# A nanobody against a Vibrio phosphatase-like domain

Our target comes from Vibrio and is annotated as a beta-lactamase hydrolase-like protein with a phosphatase-like domain. The sequence may represent just one domain.

Target sequence: MNITKIAENYSVSPQIAVQDIATIKEMGFDGIVCNRPNGEEQGQPLFDELMLEAANQGIDIVAIPMNGPEVTMPMVEQFNQFMQQHQRVLAFCRTGNRSSIIWKAALAVN

The binder is a nanobody, numbered sequentially along its chain rather than by an antibody scheme.

Starting sequence: QVKLQESGGGLVQPGESLTLSCAVSVRDFRFYLMGWYRQAPGKQREMVASITRRGRTDYLDSVKGRFTVSRDNTKNTVKLQMNSLKPEDTAIYYCNAFRLKGSDANDYWGQGTQVTVSS

The site takes in the target's C-terminal helix, including I101, W103, K104, A105, L107 and A108, with N110 just beyond it. It also covers the loop at P69, E70 and V71, and the N-terminal stretch from N2 to E8. Every structure and outcome here is a computed prediction, and none has been measured in an assay.

At the start, the nanobody's L33 and F98 lie against the helix, while its N96 and D107 form a hydrogen bond and a salt bridge with target K104. Further CDR3 residues follow the target loop, and framework residues meet the N-terminal stretch. Each step makes one or more swaps in the baseline, our best nanobody so far, and is judged against it.

## CDR3 along the loop and helix

Step 1 is D104I, in CDR3, and the variant's engagement with the target likely intensifies. The old aspartate sits near target E70, negative beside negative. Isoleucine rests against that glutamate instead, and the neighbouring binder A105 gains a backbone hydrogen bond with target P69. Removing the repulsion plausibly lets the two loops settle together. D104I joins the baseline.

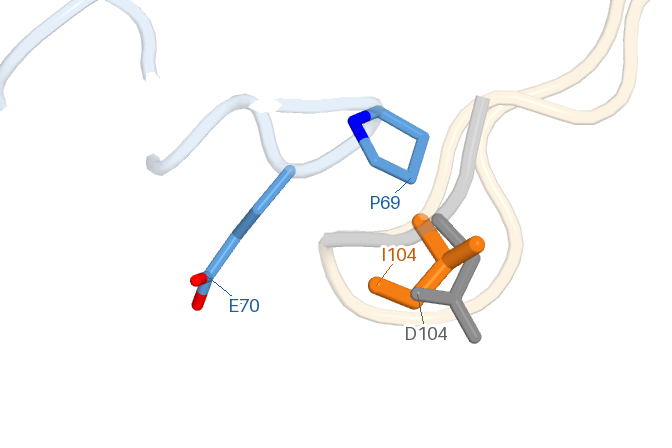
D104I beside target P69 and E70, with the old side chain gray, the new one orange and the target's residues blue. Throughout, dashed lines are the polar contacts of just the one model drawn; the description keeps to bonds found in a majority of the models.

Step 2 pairs F98V with S103D, both in CDR3, and the prediction is a large regression from the baseline. Binder F98 had been lying across target I101, K104, A105 and A108, while binder S103 touched target E70 and shared a backbone hydrogen bond with target V71. The variant cannot be placed reliably, so we have no new contacts to read. A lost ring and a new negative charge near the glutamate are both suspects.

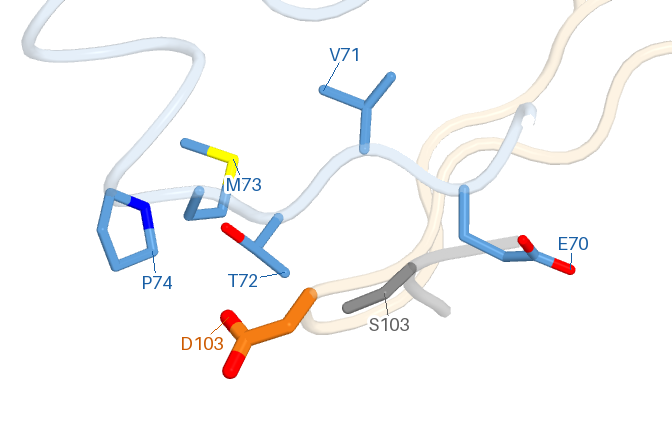
S103D with target E70, V71, T72, M73 and P74.

In step 3, when D58W and F98W are applied, binding should weaken sharply. In CDR2, the aspartate only grazes target L107, whereas its replacement reaches target A7 and W103. The tryptophan at 98 keeps target K104, A105 and A108 but misses I101. Framework contacts appear, yet binder L100 leaves target A105 and the backbone bond to target P69 disappears. The added bulk may shift the nanobody, though we cannot say which swap is responsible.

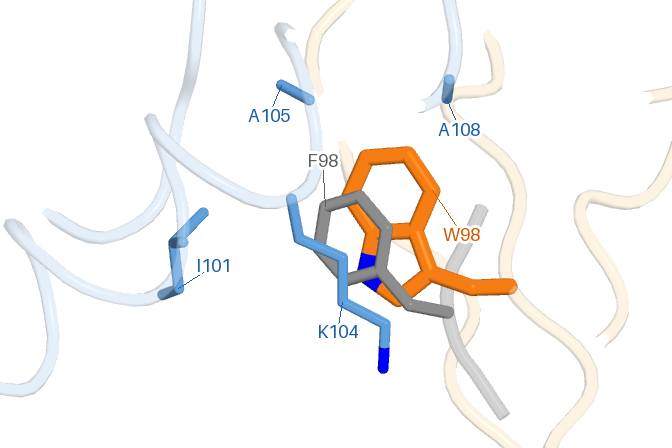
F98W with target I101, K104, A105 and A108.

Step 4 is F98V alone, and my read is probably a large loss in affinity. No dependable binding arrangement emerges. The phenylalanine covers a shallow, greasy patch made of target I101, two small alanines and the hydrocarbon stem of K104. Valine is greasy too, but presumably too short to span it.

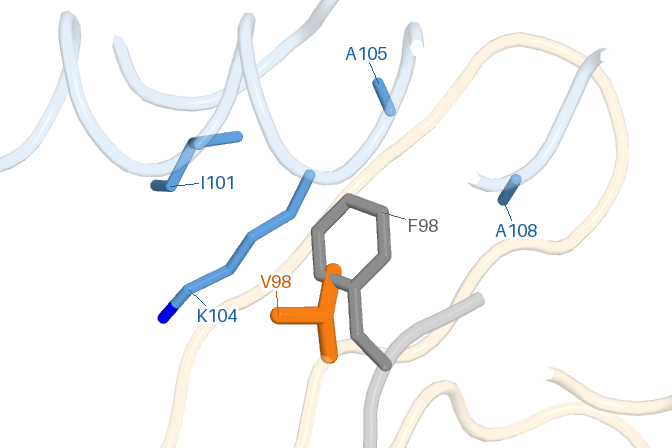
F98V with target I101, K104, A105 and A108.

Step 5 combines F31L, M34L and F98V, and engagement likely fades dramatically. Neither of the original CDR1 residues, F31 and M34, holds a steady contact with the target, and the variant's position is uncertain. F98V is enough by itself for such a result, so we learn only that the two leucines do not rescue it.

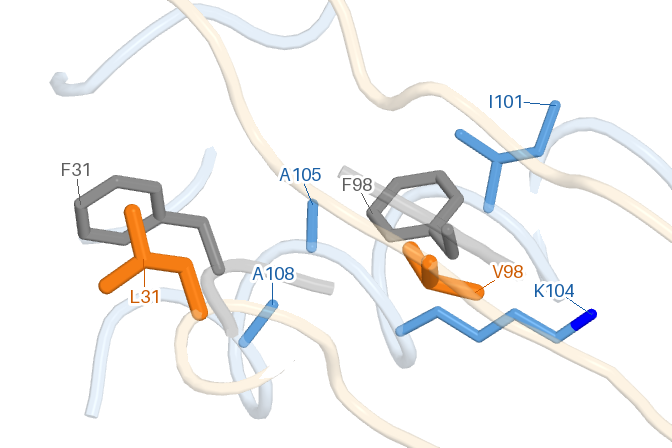
F98V and F31L, shown with target I101, K104, A105 and A108.

For step 6, S103G, the prediction is essentially no change from the baseline. Glycine gives up the serine's touch on target E70 but keeps the backbone hydrogen bond with target V71. Elsewhere, binder Q44 gains a hydrogen bond to target N2. The serine side chain seems dispensable, which makes sense for a bond between main chains. The baseline still carries only D104I.

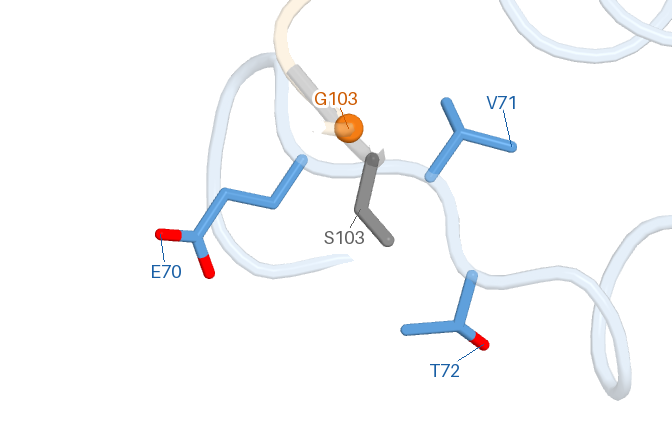
S103G with target E70, V71 and T72.

## CDR1 and the helix face

With L33S applied in step 7, the hold on the target should weaken. The CDR1 leucine nestles against target K104 and L107, while the small, polar serine makes no lasting contact. Binder F98 also loses target A108, binder L100 loses target V71, and binder M47 loses target W103. Binder R45 and M47 pick up backbone bonds with target K5, apparently without making up the difference. I infer that the leucine helps seat the nanobody on the helix.

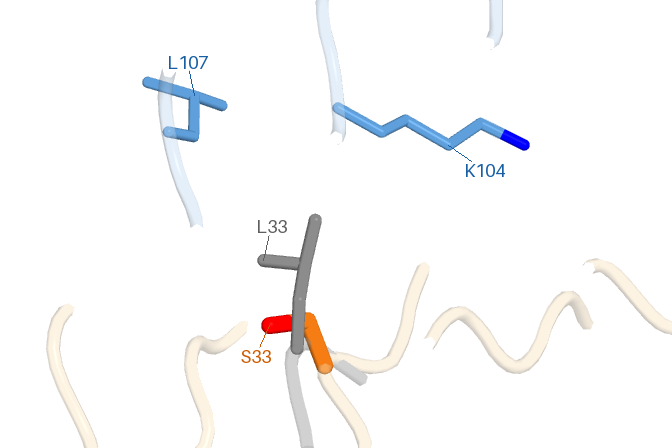
L33S with target K104 and L107.

Step 8 brings L33M, F98L and L100R, and I expect a steep drop in affinity. All three original residues make hydrophobic contacts, with binder L100 bridging target V71 and A105, between loop and helix. The variant finds no trustworthy placement. Losing the ring or putting a charge into that greasy junction could each be costly, and methionine's effect cannot be separated from theirs.

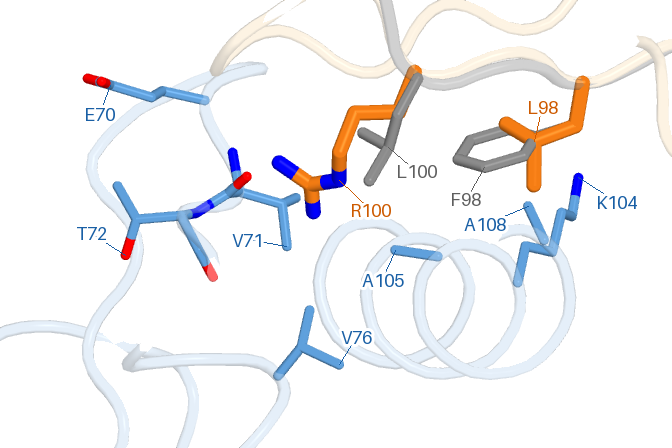
L100R and F98L, with the variant laid onto the earlier design's pose, near target E70, V71, T72, V76, K104, A105 and A108.

## CDR2, CDR3 and the target's C-terminus

Step 9 is R53N with F98D, and engagement likely falls away sharply. The CDR2 arginine only brushes target A108, V109 and N110, and after the swaps the complex is too uncertain to read. You might hope an aspartate at 98 would pair with target K104. But it would also put a charge on the nonpolar patch the ring covered, which makes it the likelier culprit.

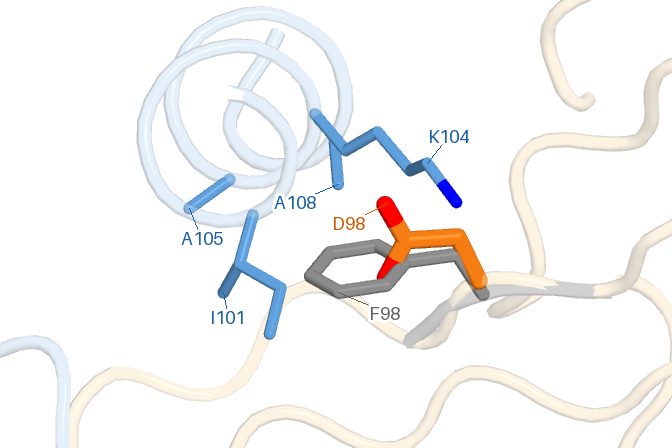
F98D, with the variant laid onto the earlier design's pose, near target I101, K104, A105 and A108.

Step 10, with D58N, F98T and I104T, is predicted to fall far below the baseline. Binder D58 has little contact to lose, but the threonines replace the ring on the helix and the isoleucine against target E70. Again there is no reliable model of the complex. Threonine is about valine's size and more polar, so position 98 could explain this, although it is not isolated.

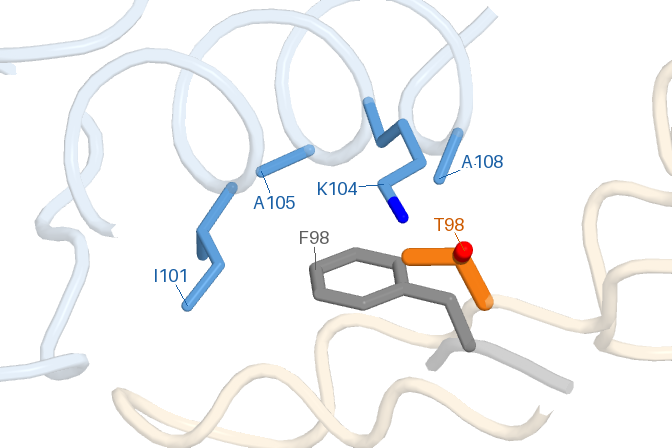
F98T with target I101, K104, A105 and A108.

When T52N and R99L are applied in step 11, binding should strengthen. In CDR2, the threonine has no steady partner, but asparagine hydrogen-bonds to the backbone of target L107 and leans on target A108. Backbone carbonyls at a helix's end are often free to accept such a bond. Binder Q44 also gains a hydrogen bond to target T4. CDR3 position 99 makes no steady contact before or after, so asparagine offers the clearer explanation, though leucine might help indirectly. Both swaps join D104I in the baseline.

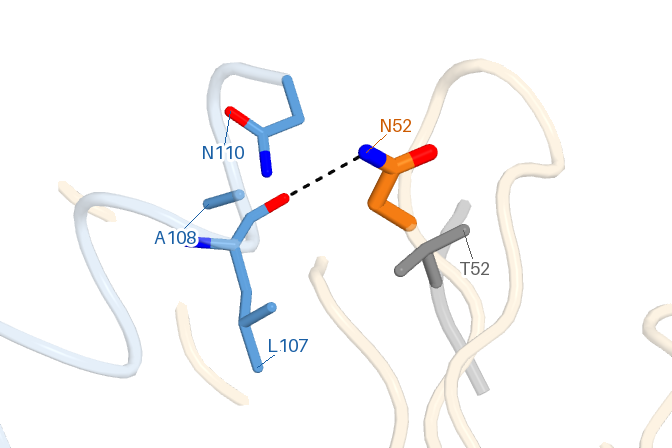
T52N with target L107, A108 and N110.

Step 12 tries F98V on this baseline, and my read is probably a severe loss in affinity. The ring's contacts along the helix give way to a complex that cannot be modelled with confidence. The added CDR2 bond does not seem able to stand in for them.

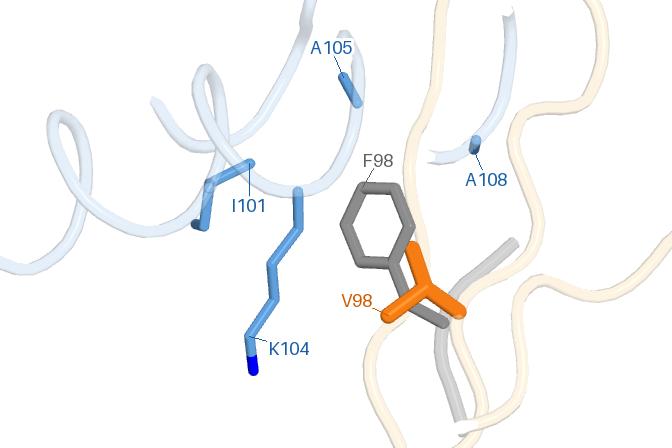
F98V alongside target I101, K104, A105 and A108.

Step 13 pairs R54Y with L100I, and engagement likely remains steady. The CDR2 arginine skims target N110, while tyrosine lies against target V109. Isoleucine at 100 touches target V71 and A105 just as leucine does, as suits a similar greasy side chain. Binder I104 gains target P69, and binder F98 loses target A108. Neither swap is kept.

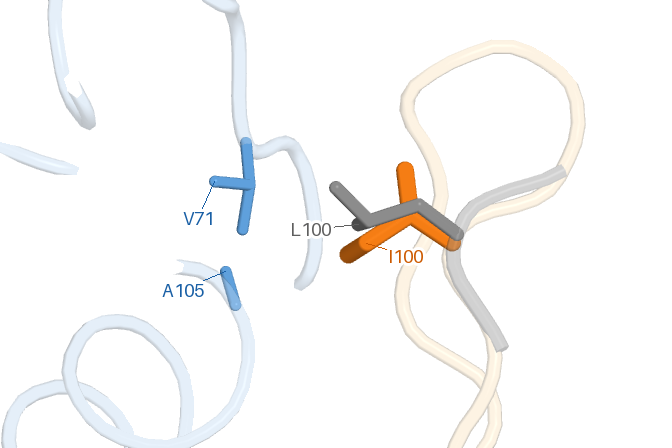
L100I with target V71 and A105.

For step 14, R54K with D58N, the forecast is about level with the baseline. Lysine trades the arginine's faint contact with target N110 for a hydrogen bond to the backbone of target V109. Asparagine at 58 stays as marginal to target L107 as aspartate was. A bond at this exposed edge may be worth little more than the bonds to water it replaces. The baseline stands.

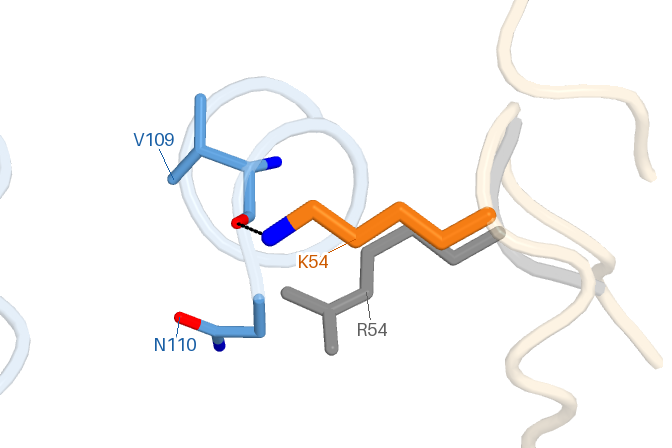
R54K with target V109 and N110.

With R54Y applied alone in step 15, binding should persist about unchanged. Tyrosine again meets target V109 in place of the arginine's glancing contact, while binder Q44 loses its hydrogen bond to target T4. Position 54 appears tolerant, and comparison with step 13 suggests that L100I is roughly neutral too. We keep the arginine.

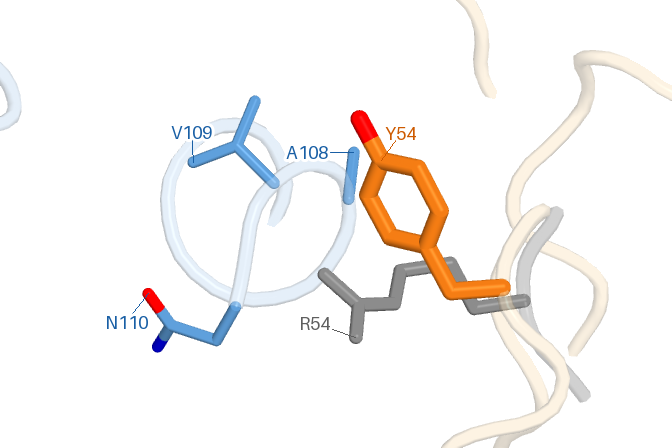
R54Y with target A108, V109 and N110.

Step 16 combines S50T, D58E and S103G, and here I expect a gain in affinity. In CDR2, serine at 50 scarcely reaches target L107, but threonine, with its extra methyl group, makes proper contact. Glutamate at 58 remains peripheral, and glycine at 103 sheds target E70 while keeping the backbone bond to target V71. Elsewhere, binder Y37 meets target W103, binder I104 meets target P69, and binder A105 meets target I101. S103G looked neutral on an earlier baseline, so threonine is a plausible contributor, but nothing isolates it. All three swaps enter the baseline.

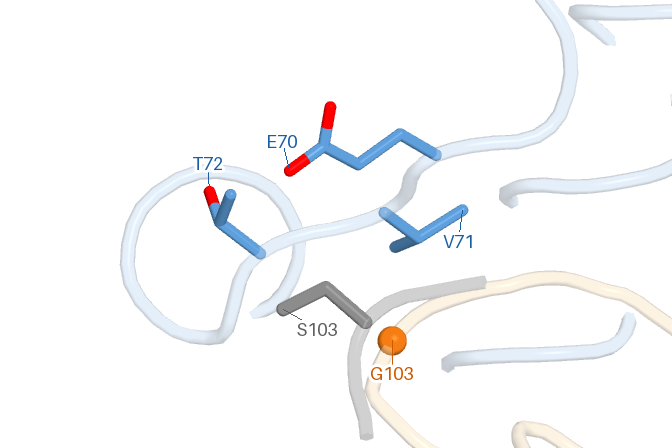
S103G next to target E70, V71 and T72.

## The helix face and its neighbouring loop

Step 17 is L33F with G103L, and engagement likely fades considerably. Binder L33 by now touches target K104, L107 and A108, and phenylalanine keeps only the latter two. Leucine at 103 retains the backbone bond to target V71 and adds contact with target E70. Meanwhile, binder Y37 and M47 lose target W103, and binder Q44 loses its bond to target T4. Extra bulk at either position may lever the framework away.

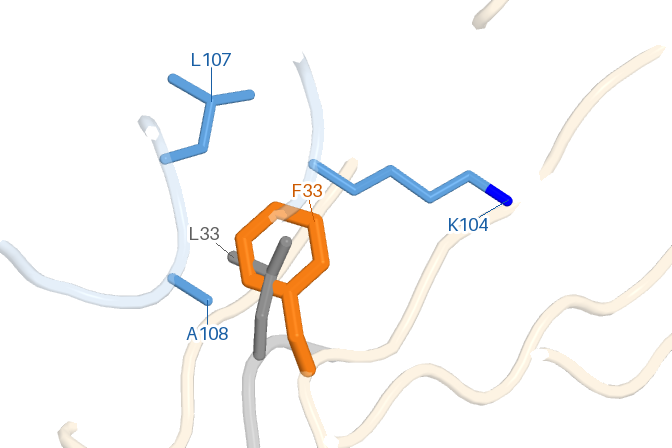
L33F with target K104, L107 and A108.

Step 18, F98V with I104Y, is predicted to be a major step down from the baseline. This time we can inspect the valine: of the patch the ring covered, it reaches only target K104. Tyrosine at 104 touches target P69 and E70, as isoleucine does. Binder N96 loses its hydrogen bond to target K104, binder L100 loses target V71, and binder Y37 loses target W103. This fits the idea that the ring supports the surrounding interface, though tyrosine's own effect is unknown.

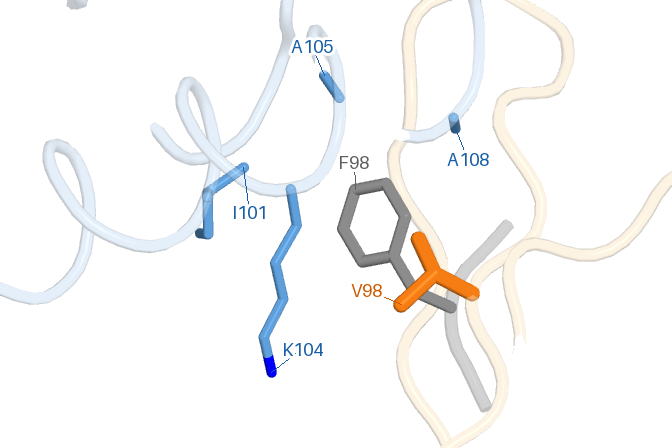
F98V beside target I101, K104, A105 and A108.

## What this target wants

The best design overall comes from step 16 and carries S50T, T52N, D58E, R99L, S103G and D104I. Its predicted binding is far better than the start's, and its interface is modelled with confidence.

Final sequence: QVKLQESGGGLVQPGESLTLSCAVSVRDFRFYLMGWYRQAPGKQREMVATINRRGRTEYLDSVKGRFTVSRDNTKNTVKLQMNSLKPEDTAIYYCNAFLLKGGIANDYWGQGTQVTVSS

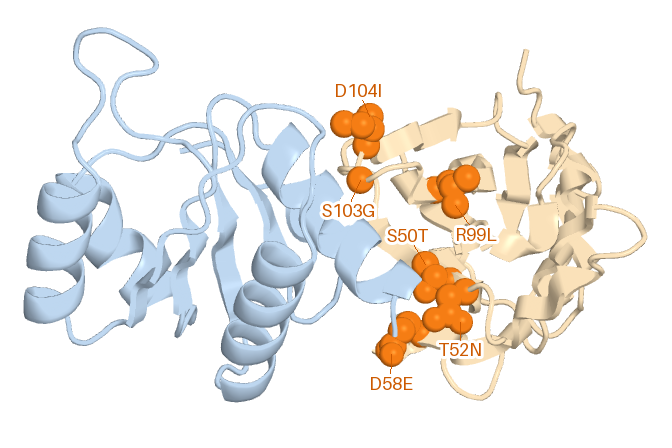
The whole final complex, with the target pale blue, the binder pale orange and the side chains that differ from the start as orange spheres.

Above all, the predictions favor phenylalanine at binder 98, spread over target I101, K104, A105 and A108. Every variant replacing it does far worse, although only valine is tested alone. Around it, they favor medium-sized hydrophobic side chains: leucine at binder 33 against the helix, and leucine or isoleucine at binder 100 between helix and loop. Binder N96 and D107 supply polar partners for target K104, though neither is varied.

Along the target loop, the predictions favor backbone pairing through binder 103 and 105, with serine or glycine at 103 and an uncharged isoleucine at 104. Near target L107, they favor threonine at binder 50 and a hydrogen-bonding asparagine at binder 52, each introduced with other swaps. In the framework, binder Y37 and M47 rest against target W103, and binder Q44 bonds to target N2 and T4.

The predictions argue against shrinking binder 33 or 98 and against negative charge beside target E70. Less certainly, they discourage added bulk at binder 33, 58, 98 or 103, and charge on the greasy helix patch. Extra contacts at the rim, such as those from binder 54, bring no clear predicted gain.